# Editing a nanobody against a DUF2442 protein

The target was a DUF2442 domain-containing protein from Bacteroidota.

Target sequence: MFPKITTAIPKPDYKLEIEFDNKIWKEFSVLPYLNYPVFQPLKDTSFFNKIIVKYDTVVWGKEEIIDFDPFTLWTESTEISKKSATT

Starting nanobody: QVQLVESGGGVVQPGRSLRLSCAASGFTFSILIMGWYRQAPGKQRELVASISVPTGITNYADSVKGRFTISRDNSKNTMYLQMNSLKPEDTAVYYCATEGYSPRSTRRYIHWGQGTQVTVSS

Here is the predicted structure of the unmutated complex.
Amino acid sequence: MFPKITTAIPKPDYKLEIEFDNKIWKEFSVLPYLNYPVFQPLKDTSFFNKIIVKYDTVVWGKEEIIDFDPFTLWTESTEISKKSATT
Amino acid sequence: QVQLVESGGGVVQPGRSLRLSCAASGFTFSILIMGWYRQAPGKQRELVASISVPTGITNYADSVKGRFTISRDNSKNTMYLQMNSLKPEDTAVYYCATEGYSPRSTRRYIHWGQGTQVTVSS
Repeated sequence: MFPKITTAIPKPDYKLEIEFDNKIWKEFSVLPYLNYPVFQPLKDTSFFNKIIVKYDTVVWGKEEIIDFDPFTLWTESTEISKKSATT
Repeated sequence: QVQLVESGGGVVQPGRSLRLSCAASGFTFSILIMGWYRQAPGKQRELVASISVPTGITNYADSVKGRFTISRDNSKNTMYLQMNSLKPEDTAVYYCATEGYSPRSTRRYIHWGQGTQVTVSS
């Protein structure tokens, strides 16, 4: 069993800062995925920034077809310190 | 037609090794995760090891860390599980699996192999 995401913040250079329900923040890179056909629309940064947290994952687009496996978000991200997160 | 064919199972004594192979064919879509699962009688299927295709990052169940190694050979469309220091508790049917998207699919989905039996006993 692994923690579920609660918050996702799009960052420059195709990074996501993700908060999980165990209160850990992790950074996930979308960059390795951008050349795969399903993820190609994320190359447009205004589209990338319109991320939504839904279904225990992140989704993009009105039809919600672009997403990640929740396990991938947990296992392939790196824990970070989120400064000023308490304000 | 997507097909995953496992091989390399068998009956071995405790402490011995086996190497499982998974041959993948018929994929016209992006595979994002490849992995090995196992199911013992009366138990739920559990993840043993996985590897991310885009990143190469691996993950292992705690019970097999340090003993099992997952790997891929991109040139042969083949995934392997090297199982060392086998224990009776490793006895199970082992399945290879892939997860990904097709060009026409709106959801991720997983494909399963037929399974190969591994039995560890004296």

All structures and outcomes here were computed, and none was measured in an assay. Numbering is sequential along each chain and follows no antibody scheme.

In the starting model, the binder's CDR1 rested Leu32 on target Tyr36 and Phe39, and Ile33 on target Asp69. CDR2 met target Pro32, Tyr33, Tyr36 and Glu76, while framework Leu47 lay against target Phe71. CDR3 reached target Val38, Ile65 and the stretch from Asp67 to Asp69. Each round edited the best design so far, called the template, and edits were carried forward only where stated.

## Round 1

Asparagine went in place of Ile33, and isoleucine in place of Arg108. Both old residues touched target Asp69, and Arg108 also salt-bridged target Asp67 and hydrogen-bonded the Phe68 backbone. The binder's predicted hold loosened sharply. No reliable pose emerged, though losing a positive charge beside acidic residues may have hurt.

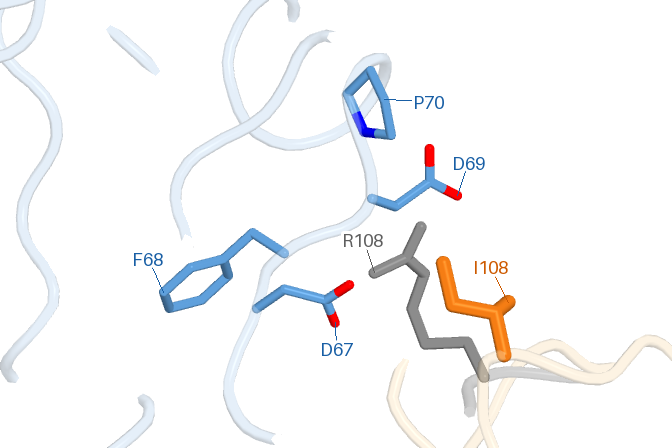
Isoleucine (orange) in place of Arg108 (gray), overlaid on the template's pose, with target Asp67, Phe68 and Asp69 (blue). Each close-up shows one of several predicted models, with close polar atoms joined by dashes; the discussion ignores those that don't recur across predictions.

## Round 2

Aspartates went in place of Ser30, which grazed target Tyr36 and Pro37, and Leu32, which rested on target Tyr36 and Phe39. Predicted affinity fell steeply. The binder could not be placed with confidence, and carboxylates plausibly suited this aromatic patch poorly.

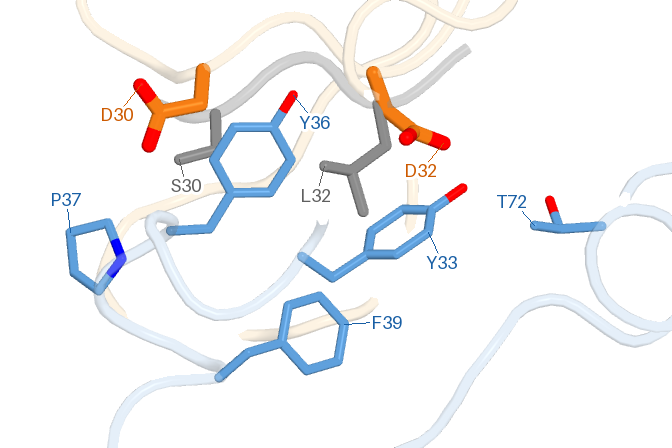
Aspartates in place of Ser30 and Leu32, with target Tyr36, Pro37 and Phe39.

## Round 3

Tryptophan went in place of Thr106, which lay against target Ile65. The modelled interaction lost much strength against the template. The pose was uncertain, so contacts could not explain why.

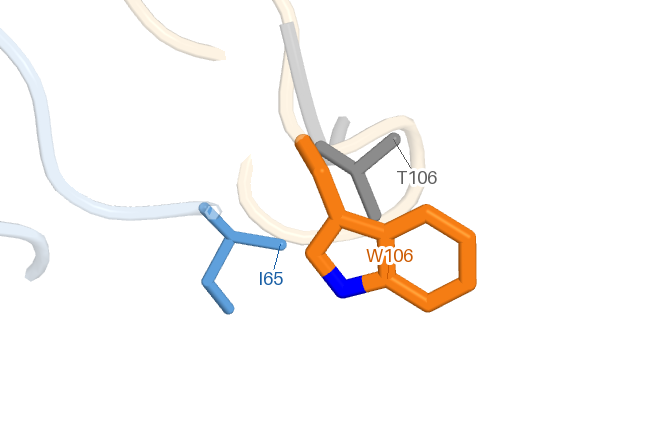
Tryptophan in place of Thr106, with target Ile65.

## Round 4

Isoleucines went in place of CDR2's Ser50 and Asn59, both lightly touching target Phe71, the latter also Thr75. The predicted hold loosened. No dependable pose formed, and simply adding hydrophobic bulk near the ring did not appear useful.

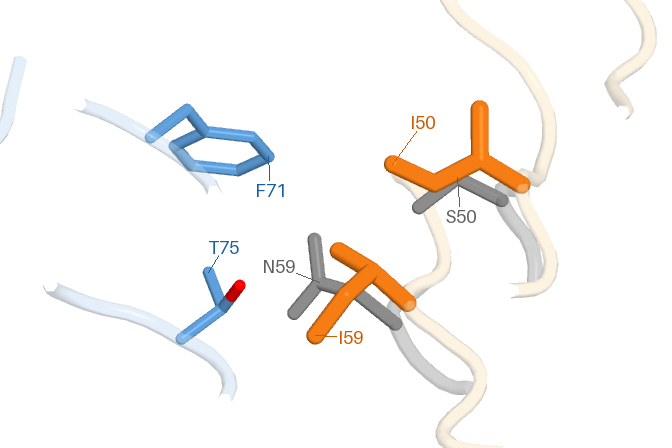
Isoleucines in place of Ser50 and Asn59, with target Phe71 and Thr75.

## Round 5

Histidine went in place of Glu99, which sat against the like-charged target Asp69, and isoleucine in place of Arg108, the partner of target Asp67. Computed affinity fell. The pose was unresolved, but losing the salt bridge may have outweighed any relief of repulsion.

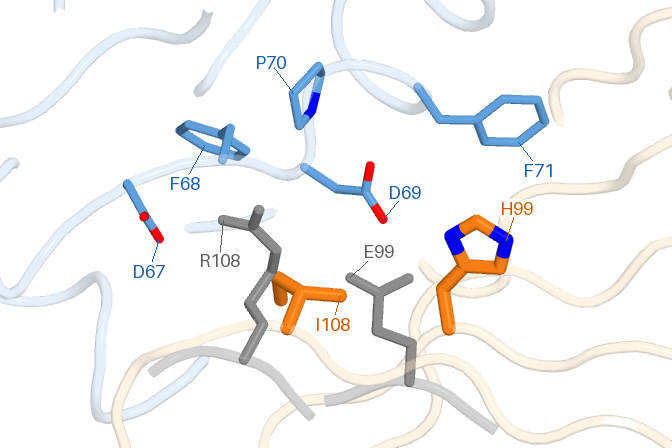
Histidine in place of Glu99 and isoleucine in place of Arg108, with target Asp67 through Phe71.

## Round 6

Arginine went in place of Ile33, which lay against target Asp69. The modelled interaction gained greatly in strength, and this variant became the template. Arg33 formed a salt bridge with Asp69 and leaned on target Phe71, probably suiting the site by pairing a charged tip with a long aliphatic stem. Binder Ile31 gained a backbone hydrogen bond to target Tyr36, and binder Leu32 reached target Tyr33, while Arg108 lost its hydrogen bond to target Phe68.

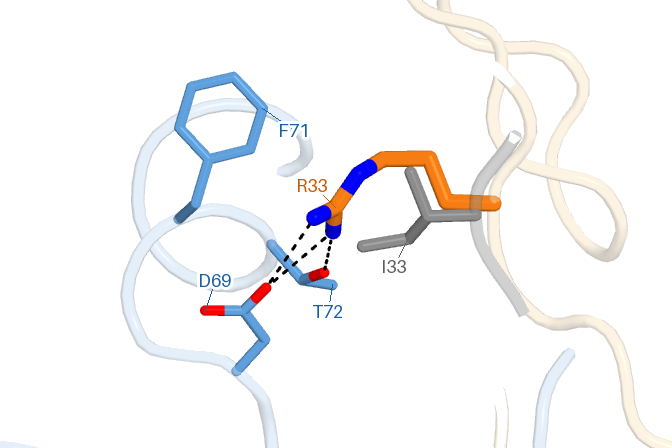
Arginine in place of Ile33, with target Asp69, Phe71 and Thr72.

## Round 7

Glutamate went in place of Ser30, and asparagine in place of Val53; both old residues skimmed target Tyr36. The predicted hold loosened greatly. No trustworthy pose remained. An acid at position 30 again accompanied a loss, though it had not been tested alone.

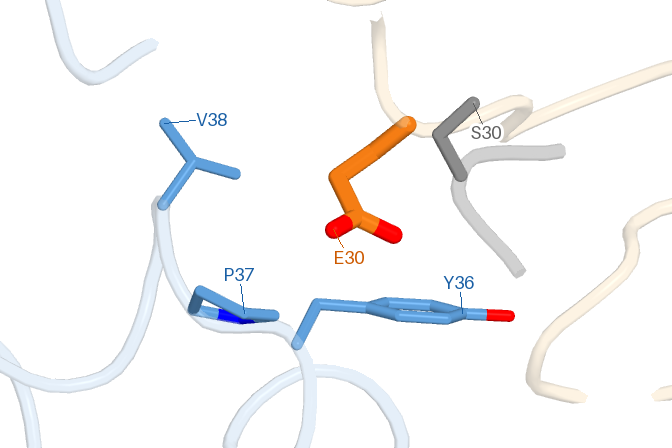
Glutamate in place of Ser30, with target Tyr36, Pro37 and Val38.

## Round 8

Aspartate went in place of Phe29, which grazed target Tyr36, and threonine in place of Ser105, which had no consistent contact. Predicted affinity rose, and both edits joined the template. Asp29 still grazed Tyr36, Thr105 brushed target Ile65, and binder Ile31 lost its backbone hydrogen bond. These contacts did not explain the gain, and neither edit could be credited alone.

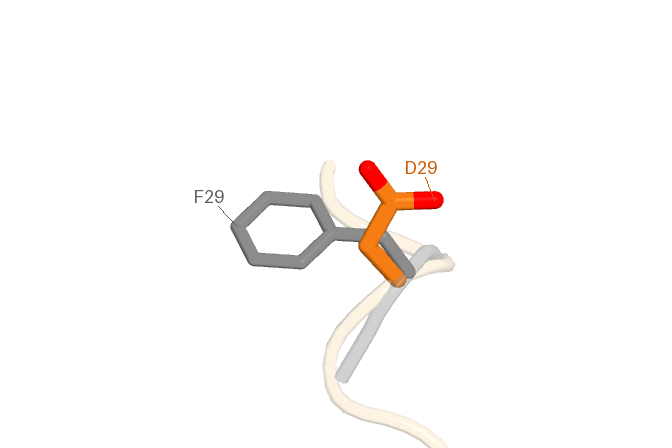
Aspartate in place of Phe29, with no target residue near enough to draw.

## Round 9

Histidine went in place of Arg33, and tyrosine in place of Arg108. The arginines salt-bridged target Asp69 and Asp67 respectively, and Arg33 by now also hydrogen-bonded target Thr72. The computed interaction lost strength. His33 hydrogen-bonded target Tyr33, Thr72 and Glu76, and Tyr108 the backbone of target Asp67, while binder Thr55 lost its bond to Glu76. The new hydrogen bonds apparently could not replace the charge pairs.

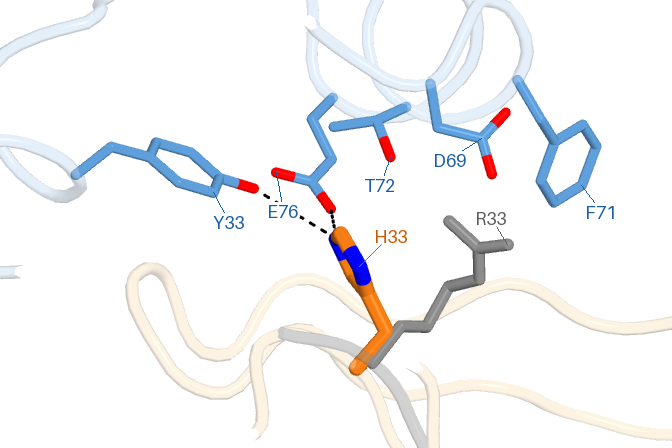
Histidine in place of Arg33, with target Tyr33, Asp69, Thr72 and Glu76.

## Round 10

Histidine went in place of Pro54, nestled against target Pro32, Tyr33 and Tyr36, and alanine in place of Thr106, which touched target Ile65. The modelled hold slackened severely. The pose was doubtful, but the loss of proline's compact fit against the rings may have contributed.

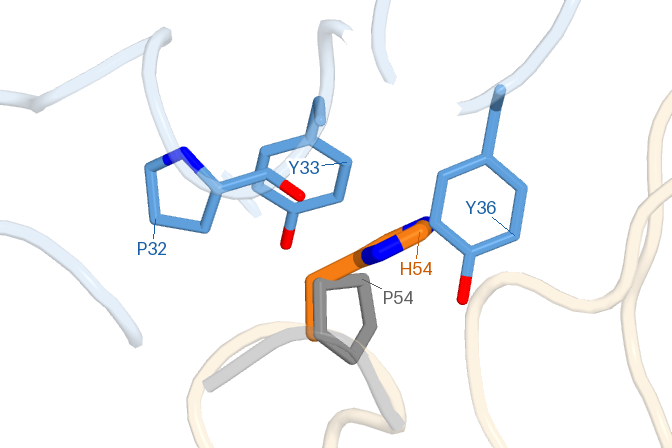
Histidine in place of Pro54, overlaid on the template's pose, with target Pro32, Tyr33 and Tyr36.

## Round 11

Valine went in place of Asp29, and tryptophan in place of Ile31; both old residues lightly touched target Tyr36. Predicted affinity dropped sharply. No convincing pose was found, leaving the cause open.

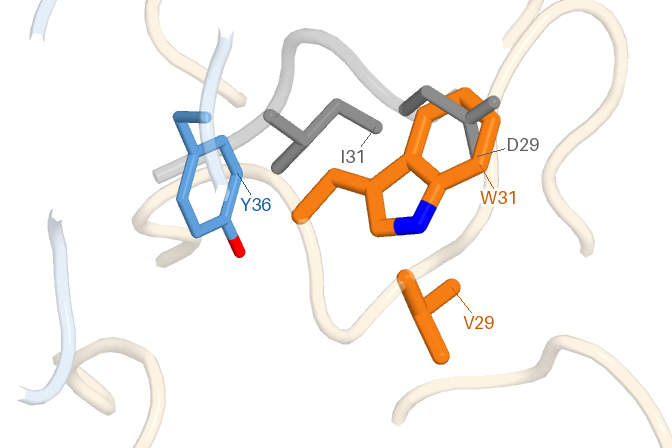
Valine in place of Asp29 and tryptophan in place of Ile31, overlaid on the template's pose, with target Tyr36.

## Round 12

Phenylalanine went in place of Ile57, which rested on target Glu76. The modelled interaction was weaker than the template's. Phe57 kept that contact and binder Arg108 gained packing against target Phe68, but binder Asn59 lost packing against target Phe71. The larger ring perhaps shifted how CDR2 sat.

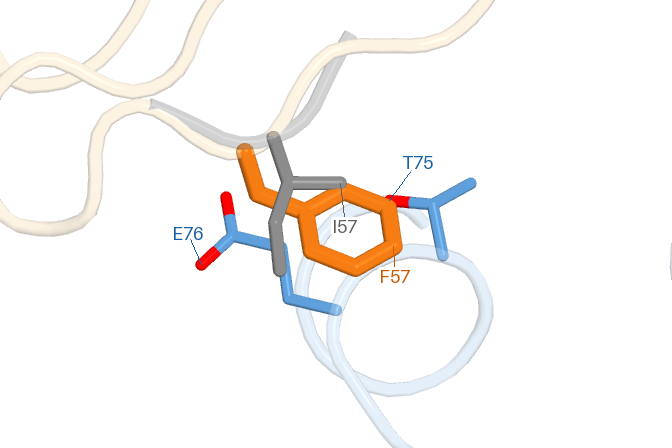
Phenylalanine in place of Ile57, with target Thr75 and Glu76.

## Round 13

Isoleucine went back in place of Arg33, which engaged target Asp69, Phe71 and Thr72. The predicted hold loosened greatly. Ile33 only skimmed Asp69 and Thr72, supporting the inference that arginine's charge and reach mattered here.

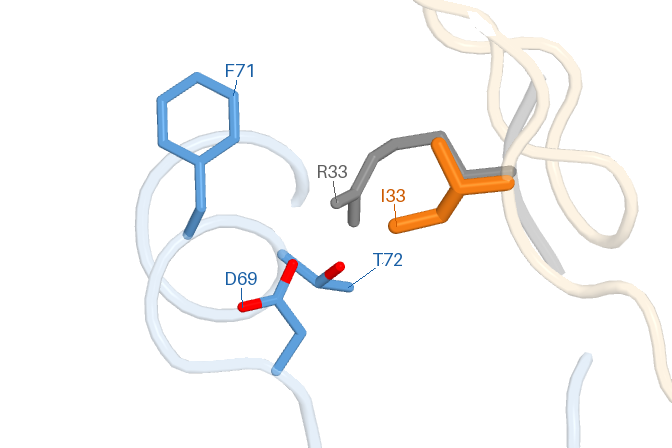
Isoleucine in place of Arg33, with target Asp69, Phe71 and Thr72.

## Round 14

Isoleucine went in place of Arg33, the partner of target Asp69, and arginine in place of Thr55, which touched target Pro32 and Tyr33 and hydrogen-bonded Glu76. Computed affinity fell steeply. The pose was unreliable, and removing Arg33 could by itself have accounted for the drop.

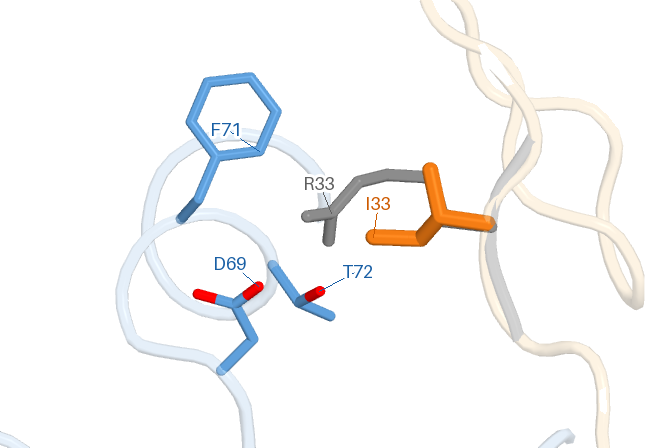
Isoleucine in place of Arg33, overlaid on the template's pose, with target Asp69, Phe71 and Thr72.

## Round 15

Aspartate went in place of Thr106, which lay against target Ile65. The modelled interaction kept about the template's strength, and the edit was not retained. Asp106 brushed target Val38 and Ile65, while binder Thr55 lost packing against target Tyr33. Close contact with Ile65 seemed dispensable.

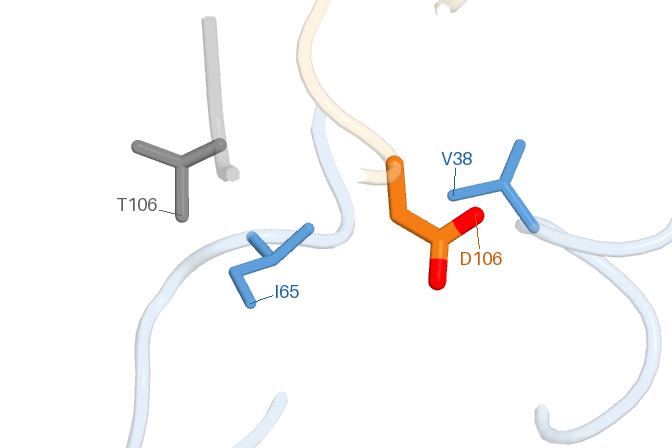
Aspartate in place of Thr106, with the template overlaid on the new pose beside target Val38 and Ile65.

## Round 16

Tryptophan went in place of Pro54, and histidine in place of Thr55. Together the old pair covered target Pro32, Tyr33, Tyr36 and Glu76. The predicted hold became far looser. No clear pose emerged, possibly because the larger rings crowded a close-fitting turn.

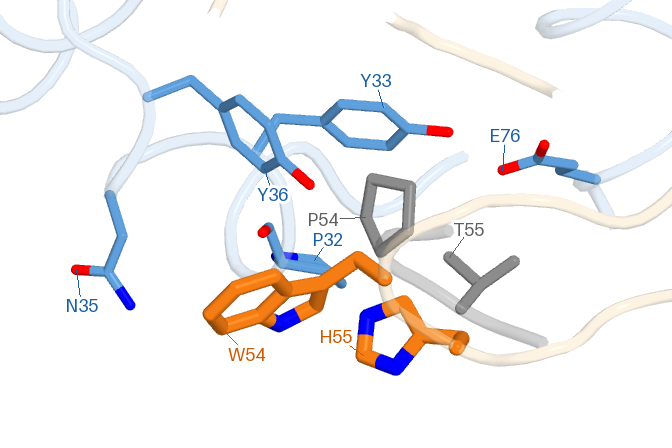
Tryptophan in place of Pro54 and histidine in place of Thr55, overlaid on the template's pose, with target Pro32, Tyr33, Tyr36 and Glu76.

## Round 17

Alanine went in place of Arg33, which salt-bridged target Asp69, and phenylalanine in place of Tyr101, which rested on target Val38. Predicted affinity fell sharply. The binder's placement was uncertain. Losing Arg33 probably sufficed, so the value of the tyrosine hydroxyl stayed unknown.

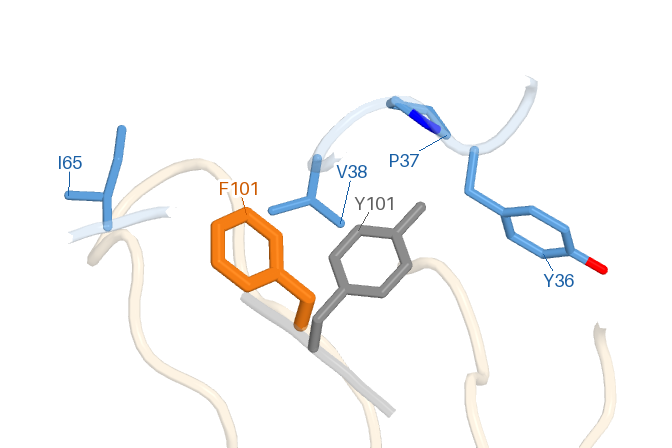
Phenylalanine in place of Tyr101, with target Tyr36, Pro37, Val38 and Ile65.

## Round 18

Isoleucine went in place of Leu32, which sat among target Tyr33, Tyr36 and Phe39. The computed interaction lost strength. Ile32 kept the tyrosines but missed Phe39, although binder Ile31 regained its backbone bond to target Tyr36. Branching nearer the backbone likely fitted this aromatic cluster less well.

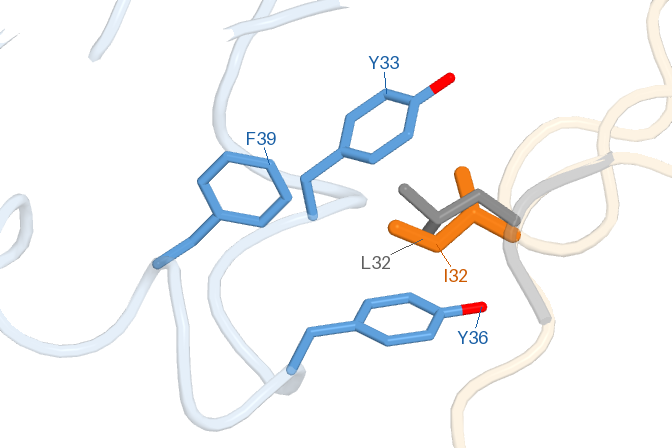
Isoleucine in place of Leu32, with target Tyr33, Tyr36 and Phe39.

## Round 19

Tryptophan went in place of Thr106, which touched target Ile65, and glutamate in place of Tyr109, which made no lasting contact. The predicted hold tightened, and both edits were kept. Trp106 lay on target Pro37 and Val38, while Glu109 found no steady partner. Binder Ile31 regained its bond to target Tyr36 and Arg108 met target Phe68, but Arg33 lost its bond to target Thr72. The indole may have buried nonpolar surface, yet it had fared badly in round 3, so any benefit presumably depended on Glu109 or the earlier retained edits.

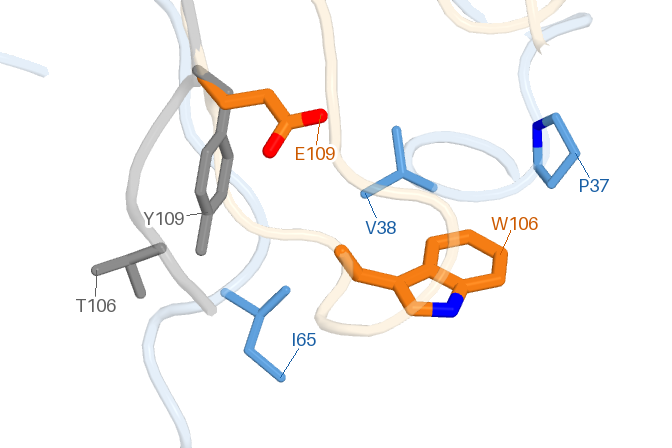
Tryptophan in place of Thr106 and glutamate in place of Tyr109, with the template overlaid on the new pose beside target Pro37, Val38 and Ile65.

## What the predictions favor

The round 19 design was best overall, with a confidently modelled interface and far stronger predicted binding than the start. Its new residues were Asp29, Arg33, Thr105, Trp106 and Glu109.

Final nanobody: QVQLVESGGGVVQPGRSLRLSCAASGFTDSILRMGWYRQAPGKQRELVASISVPTGITNYADSVKGRFTISRDNSKNTMYLQMNSLKPEDTAVYYCATEGYSPRTWRREIHWGQGTQVTVSS

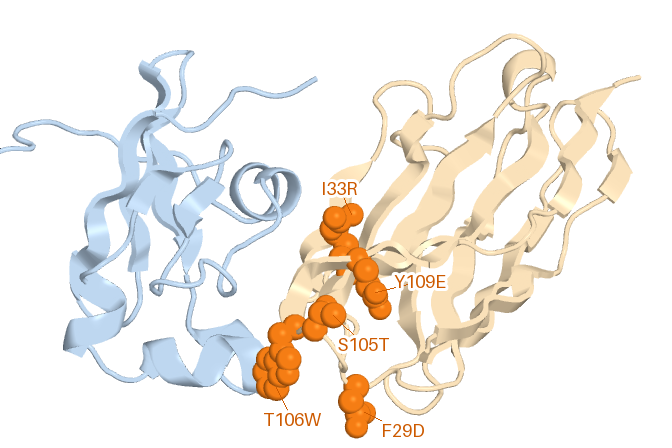
The final complex, with the target pale blue, the binder pale orange and side chains differing from the start as orange spheres.

Above all, the predictions favor a long, positive side chain at binder position 33, where arginine paired with target Asp69 and lay against Phe71. Binder Arg108 appears to serve target Asp67 similarly, though it was never edited alone. The target's aromatic patch favors leucine at binder position 32 and probably the compact Pro54 and Thr55, while position 57 prefers isoleucine to phenylalanine. Binder position 106 can accept aspartate or, in a suitable background, tryptophan.

The predictions argue against removing either arginine and, on the weaker evidence of paired edits, against acids at binder positions 30 and 32 or bulky replacements at 31, 54 and 55.